# Fitting a nanobody to the helices of an AcrR family regulator

How does a binder grip a surface where many side chains offer so little to hold? This site, on an AcrR family transcriptional regulator from Nocardioidaceae, is largely helical and rich in alanine and glycine. Greasy leucines lie among acidic residues, so a nanobody has to cover nonpolar surface without stranding charges away from water.

Target sequence: MTQGDWLLDGRRREAAVRRIHRAAGELFLERGIERTTADAIARRAGCSRATFYRLVGSRAALIDALLTDGAAAVVARVEEATAGTTGAERATEAIVTAAAAIRDDPVAATWLRERGSIDDLLGGPDGVTALARTLTGASRPDSRDGEWIVRSVLSLVAMPGADPATERALVAAYVVPPLGLESAEVPRLRSGP

Starting nanobody: QVKLQESGGGLVQPGESLTLSCAVSVRLDNLLLMGWYRQAPGKQREMVASIARTGGTNYLDSVKGRFTVSRDNTKNTVKLQMNSLKPEDTAIYYCNAYEISNGRFYVYWGQGTQVTVSS

Predicted complex (target, then binder):
Amino acid sequence: MTQGDWLLDGRRREAAVRRIHRAAGELFLERGIERTTADAIARRAGCSRATFYRLVGSRAALIDALLTDGAAAVVARVEEATAGTTGAERATEAIVTAAAAIRDDPVAATWLRERGSIDDLLGGPDGVTALARTLTGASRPDSRDGEWIVRSVLSLVAMPGADPATERALVAAYVVPPLGLESAEVPRLRSGP
Amino acid sequence: QVKLQESGGGLVQPGESLTLSCAVSVRLDNLLLMGWYRQAPGKQREMVASIARTGGTNYLDSVKGRFTVSRDNTKNTVKLQMNSLKPEDTAIYYCNAYEISNGRFYVYWGQGTQVTVSS
Repeated sequence: MTQGDWLLDGRRREAAVRRIHRAAGELFLERGIERTTADAIARRAGCSRATFYRLVGSRAALIDALLTDGAAAVVARVEEATAGTTGAERATEAIVTAAAAIRDDPVAATWLRERGSIDDLLGGPDGVTALARTLTGASRPDSRDGEWIVRSVLSLVAMPGADPATERALVAAYVVPPLGLESAEVPRLRSGP
Repeated sequence: QVKLQESGGGLVQPGESLTLSCAVSVRLDNLLLMGWYRQAPGKQREMVASIARTGGTNYLDSVKGRFTVSRDNTKNTVKLQMNSLKPEDTAIYYCNAYEISNGRFYVYWGQGTQVTVSS
């Protein structure tokens, strides 16, 4: 068979995977991730159990793929929003943008709600706290900056501010200053009468 | 598990250039974010550059305009082009990567490559 047949098979496979991903996302919203089985996803996607496993490997692998796609989208939004910023401004934009992006991703939001504890989510000194430090530019040694950032993002995801400007003001005034980052050019603002 | 191997470090004169390369044992599309960190003797490890799965990049202020991070998905490599090198760029440079596996976030580090810029 020709290269054209290979391309057509690839497009059909990609379309089938997208249907499985969509079915999983819908079911996660309806009944949660823990209560959603591989069989239920296959039925919603309109494929056999055998096709499900062949295309996505396992229920666990599918969840990892969806979380990775969602996390990558959050990272992309944060990197775009923080372009051209440094120090405290970068951390502020990273935190508010991450919270908004997570709220906009139903799979990520559902997965977070199903975590048993903050320690389960943090996973020790590696992983998500390291990512939080990278995205915000928080680099102090032997600090809980990463944990503080993660806890702050989670708080905003769970309990959004009244509007984006309020969230930004709270983050800039109260969340970011303890991180010890430099404010780019704000030193001479007068706040008195 | 993800394995990372840096190469391309060396001794250079101020103003010269180097290209660091990081070989990755998995498809780059499986990773959330990759980056380059450096650690000078007696100093803290600091982020130098990062590149997202989608291609967005960030840089430490002191290297902006001089360093460029890039990725090649076909070769499973991430590169750091370092131009206009200065003595303060002297450090061990590490590649890292972030992954989600079994619903958990992981970070992986390479072994590092030495960059020395003569004073």

None of these binders has been made or assayed, and every structure and effect on binding is a prediction. Residues are numbered sequentially along each chain, not by an antibody scheme. Each variant is compared with the working design, the best one so far.

## R104Q

What happens when the binder's Arg104, in CDR3, becomes a neutral glutamine?

Prediction: The mutation is expected to help. Arginine forms a salt bridge and a backbone hydrogen bond with the target's Asp120 and rests on Gly123, whereas glutamine lies against the target's Pro125. The binder's Tyr106 also reaches Pro125, and its Gly103 backbone bonds to the target's Arg115, though its Asn58 lets go of the target's Glu79. A better-seated loop may outweigh the lost charge pair. R104Q joins the working design.

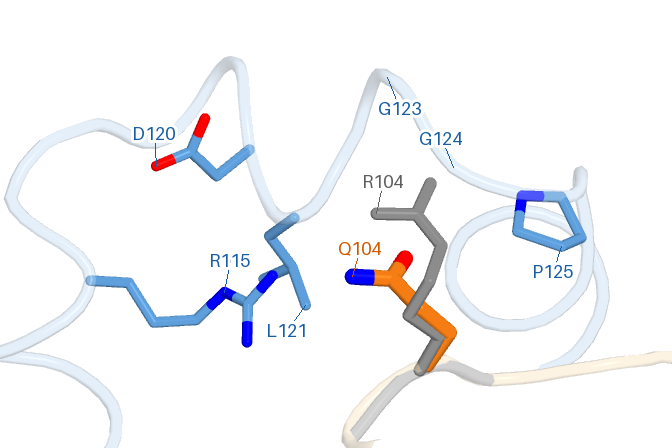
R104Q near the target's Asp120 and Pro125, with the old side chain gray, the new one orange and target residues blue. Here and below, any dashes link polar atoms that lie close in one sampled model; only those that persist from model to model count as bonds in the text.

## G56P

Can the binder's CDR2 take a rigid proline in place of Gly56?

Prediction: This is expected to hurt badly, and the variant has no reliable docked position. Glycine only grazes the target's Glu79, so lost contacts explain little. Proline restricts the backbone, which might unsettle the loop in this design.

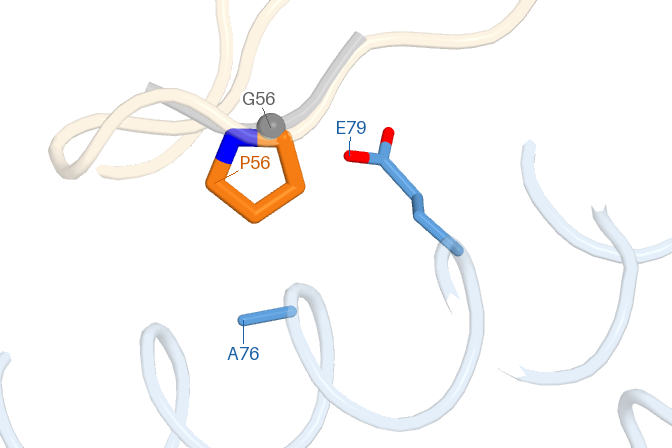
G56P laid onto the earlier pose, beside the target's Ala76 and Glu79.

## N102R

How does a long, positive arginine fare at the binder's Asn102, in CDR3?

Prediction: It should hurt severely, leaving the model unable to place the binder with confidence. Asparagine's link to the target's Asp64 is a backbone hydrogen bond. An arginine near that acid looks attractive on paper, and the contacts do not reveal why it fares poorly.

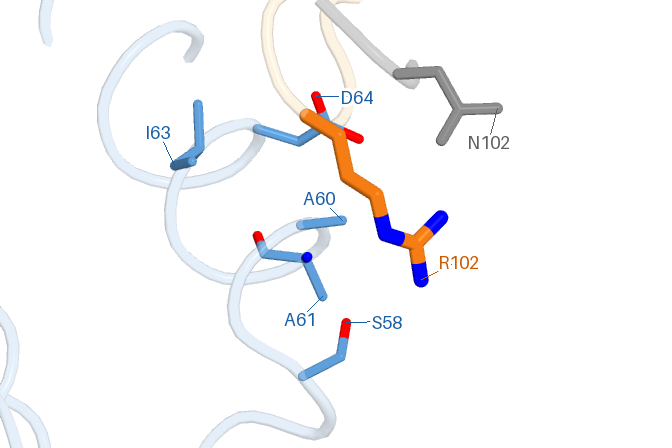
N102R laid onto the earlier pose, near the target's Ala60, Ala61 and Asp64.

## Y98M

What if the binder's Tyr98, early in CDR3, becomes a flexible methionine?

Prediction: Little change is expected. Tyrosine covers the target's Ala130 and Leu131, with hydrogen bonds to Thr134 and the Ala130 backbone. Methionine gives up those bonds but lies against Gly127 and Leu131, while the binder's Asn58 finds the target's Arg90 and Thr134. These gains may offset the losses. The working design keeps tyrosine.

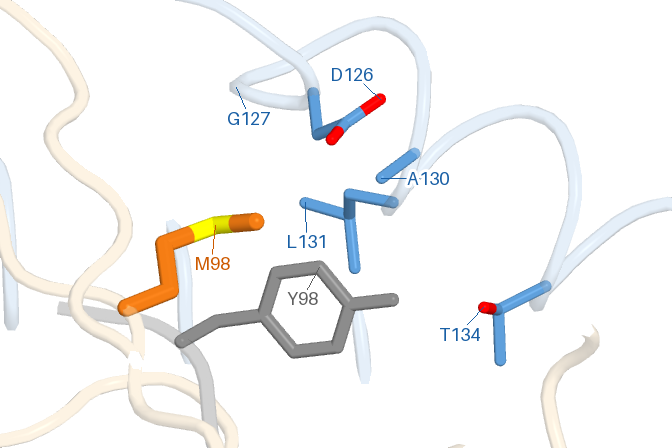
Y98M beside the target's Gly127, Ala130, Leu131 and Thr134.

## Y106S

What comes of shrinking the binder's Tyr106, in CDR3, to serine?

Prediction: Binding is expected to suffer. The tyrosine lies against the target's Pro125, a favorable pairing of aromatic and proline rings. Serine merely brushes the target's Gly127, and the binder's Gln104 loses Pro125 as well.

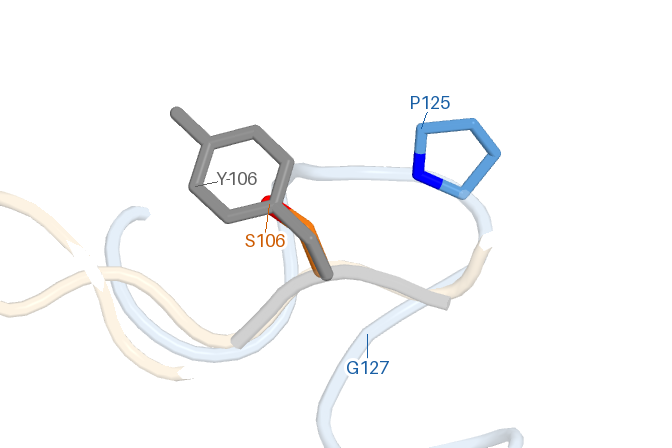
Y106S near the target's Pro125 and Gly127.

## F105L

Can leucine stand in for the binder's Phe105, also in CDR3?

Prediction: The swap is expected to hurt a great deal. Phenylalanine spans the target's Trp111, Leu121, Gly127, Val128 and Leu131, but leucine reaches only Leu131 and Thr134. The pose shifts, and the binder's Ile100 leaves the target's Leu67. This nonpolar patch seems to need the breadth of a ring, beyond simple greasiness.

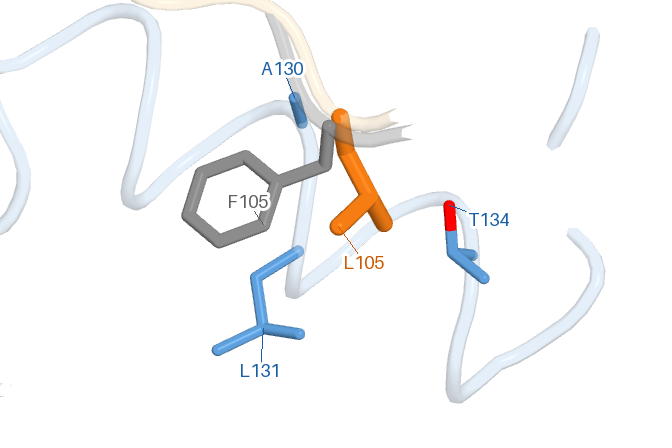
F105L with the old binder laid onto the new pose, near the target's Ala130, Leu131 and Thr134.

## Y106E

How does a negatively charged glutamate do at the binder's Tyr106?

Prediction: It is expected to hurt. Glutamate makes no lasting contact with the target, and the binder's Gln104 again comes off the target's Pro125. The binder's Leu33 gains the target's Leu131 and Thr134, evidently without making up the difference. As with serine, the likely cost is uncovering the proline.

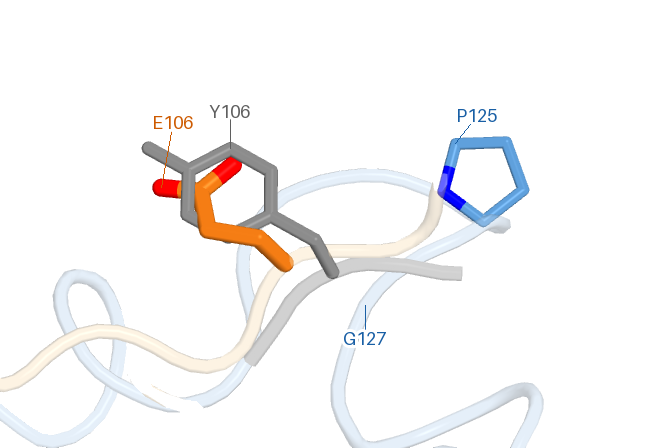
Y106E near the target's Pro125 and Gly127.

## T54L

What does a larger, greasier leucine do at the binder's Thr54, in CDR2?

Prediction: The expected effect is a large loss. Threonine sits against the target's Ala72. With leucine the nanobody docks differently, putting this residue against the target's Val17, His21 and Asp69, with a backbone hydrogen bond to Arg18. The original fit may leave too little room for it.

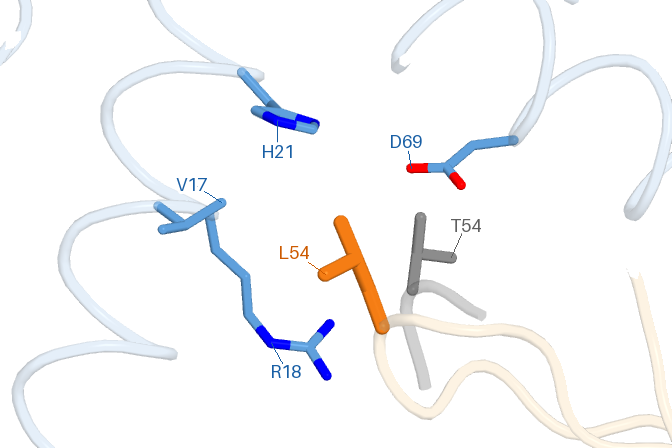
T54L with the old binder laid onto the new pose, among the target's Val17, Arg18, His21 and Asp69.

## V107S

What if the binder's Val107, late in CDR3, becomes a polar serine?

Prediction: This should hurt sharply. Valine covers the target's Gly127 and Ala130, while serine touches Asp126 instead. Losses spread as far as the binder's framework, where Gln44 parts from the target's Pro141. Valine's branched hydrocarbon probably seats the loop against those small helix residues.

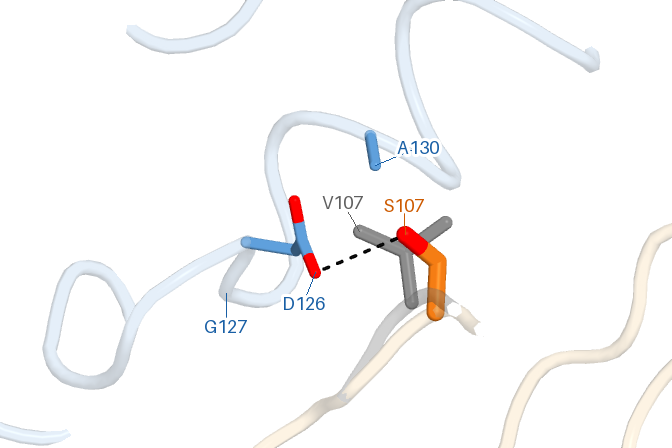
V107S beside the target's Asp126, Gly127 and Ala130.

## V107H

And how does histidine fare at the binder's Val107?

Prediction: It is expected to hurt, though less than serine. Histidine keeps the target's Ala130 but loses Gly127. Both results suggest that a compact nonpolar side chain suits this spot.

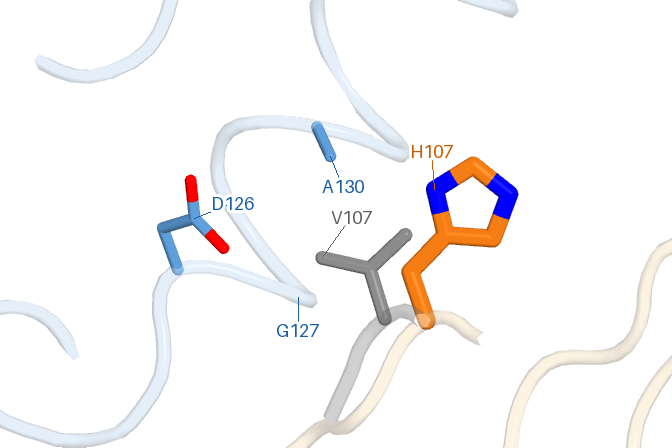
V107H beside the target's Asp126, Gly127 and Ala130.

## Y98W

What follows from enlarging the binder's Tyr98 to tryptophan?

Prediction: Weaker binding is expected. Tryptophan still covers the target's Ala130 and Leu131 but lacks tyrosine's hydrogen bonds. Methionine lacks them too at no net cost, so bulk may be the trouble. In keeping with that, the binder's Val107 loses the target's Gly127, and its Gly103 loses the target's Arg115.

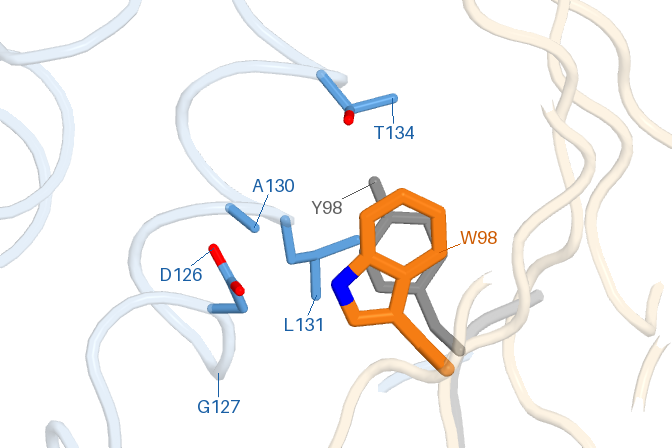
Y98W beside the target's Ala130, Leu131 and Thr134.

## I100F

What happens when the binder's Ile100, in CDR3, becomes an aromatic phenylalanine?

Prediction: The mutation is expected to help greatly. Isoleucine touches only the target's Leu67. Phenylalanine keeps that contact, extends to Trp111 and gains a backbone hydrogen bond with Thr68. The binder's Leu33 also meets the target's Glu79 and Leu131, and its Ala52 meets the target's Ala76. The ring appears to fill nonpolar space and settle the other loops, although the binder's Gly103 loses its hydrogen bonds. I100F is carried forward.

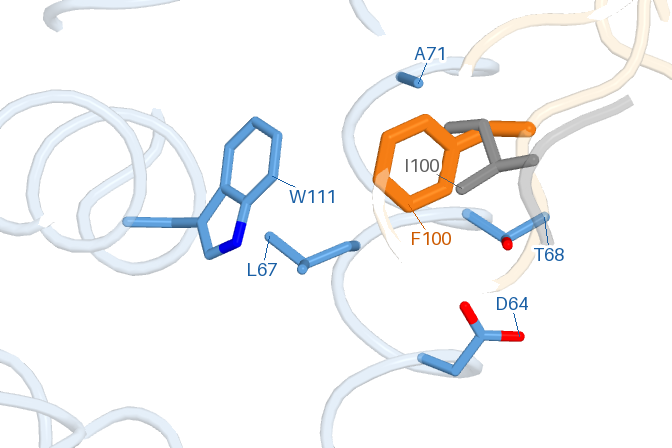
I100F among the target's Leu67, Thr68 and Trp111.

## G56P with Phe100 present

How does proline at the binder's Gly56 fare in the updated working design?

Prediction: This time it should neither help nor hurt. Where glycine skims the target's Glu79, proline rests on Ala76, Glu79 and Glu80, while the binder's Thr54 gives up Ala76. Only I100F separates the two proline variants, so a firmer CDR3 grip may make the change tolerable. Glycine stays.

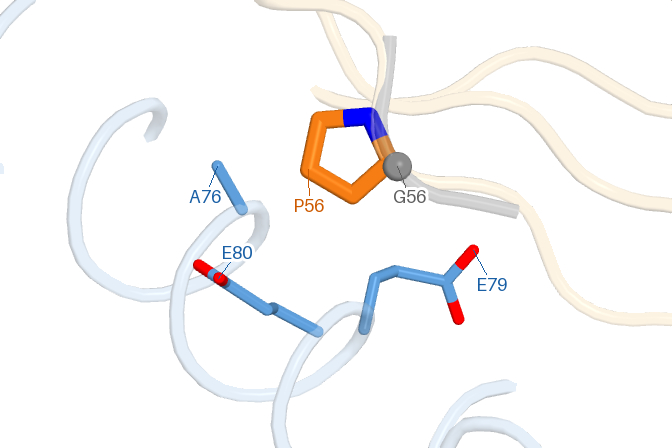
G56P beside the target's Ala76, Glu79 and Glu80.

## L32I

Does moving the branch point of the binder's Leu32, in CDR1, matter?

Prediction: No real difference is expected. Leucine and isoleucine both lie against the target's Ala71 and Ala72, a shallow nonpolar surface that seems to accept either shape. Leucine is retained.

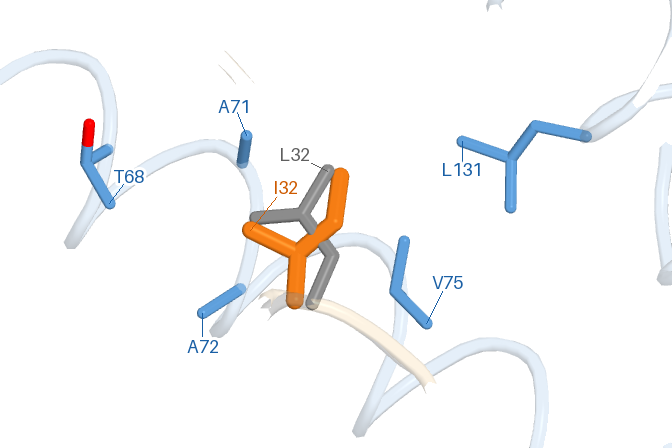
L32I beside the target's Ala71 and Ala72.

## Y98T

What about a short, branched threonine at the binder's Tyr98?

Prediction: It is expected to hurt heavily. Threonine keeps the target's Leu131 but loses Ala130 and Thr134, hydrogen bond included. Despite some new contacts elsewhere, the binder's Gln104 and Tyr106 both leave the target's Pro125. Threonine probably lacks the reach that tyrosine and methionine share.

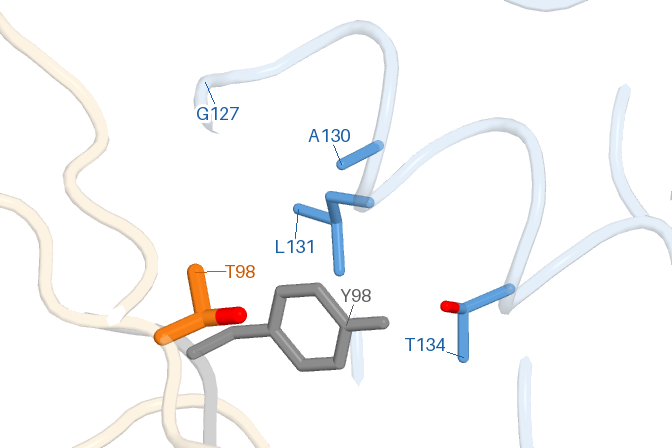
Y98T near the target's Ala130, Leu131 and Thr134.

## N102H

What does histidine do at the binder's Asn102?

Prediction: Binding is expected to stay about the same. The backbone hydrogen bond to the target's Asp64 persists, as suits a contact that needs no particular side chain. Arginine's poor result in the earlier design warns against assuming that anything fits. Asparagine stays.

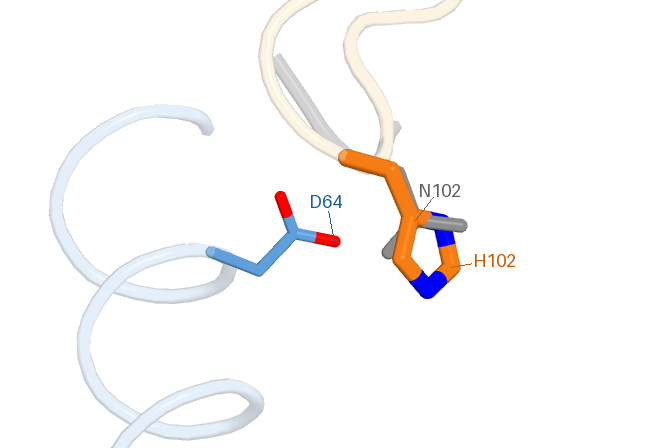
N102H beside the target's Asp64.

## What this target wants

The best design carries R104Q and I100F. It has a confidently modelled interface and is predicted to bind far better than the starting nanobody.

Final sequence: QVKLQESGGGLVQPGESLTLSCAVSVRLDNLLLMGWYRQAPGKQREMVASIARTGGTNYLDSVKGRFTVSRDNTKNTVKLQMNSLKPEDTAIYYCNAYEFSNGQFYVYWGQGTQVTVSS

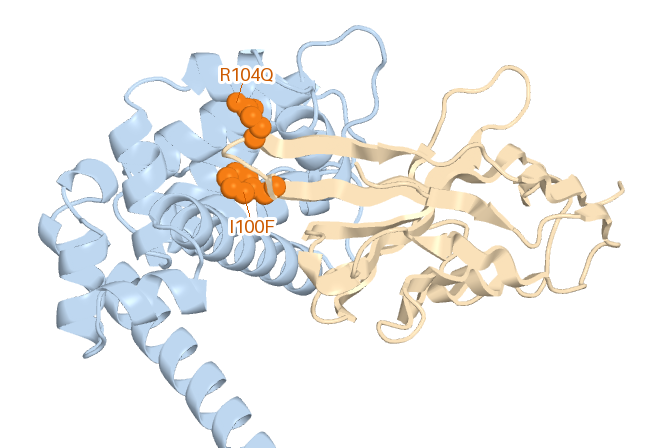
The final complex, with the target pale blue, the binder pale orange and side chains that differ from the start as orange spheres.

The predictions favor an aromatic CDR3. The binder's Phe100 covers the target's Leu67 and Trp111, its Phe105 spans the target's Leu121, Val128 and Leu131, and its Tyr106 lies on the target's Pro125. Binder position 98 needs reach without excess bulk, with tyrosine or methionine against the target's Leu131. Position 107 favors compact, nonpolar valine, and position 104 prefers neutral glutamine to arginine.

Around this core, leucine or isoleucine serves at binder position 32, and asparagine or histidine at 102. The binder's Arg53 pairs with the target's Asp69, and its Ser50 and Asn58 bond to the target's Glu79, though no variant probes those positions.

The predictions argue against shrinking the binder's Phe105, small or charged replacements for Tyr106, polar ones for Val107, and threonine or tryptophan at 98. They also disfavor leucine at 54 and arginine at 102, while proline at 56 is tolerated only alongside Phe100. Overall, they favor side chains sized to cover this target's nonpolar surface over added charge.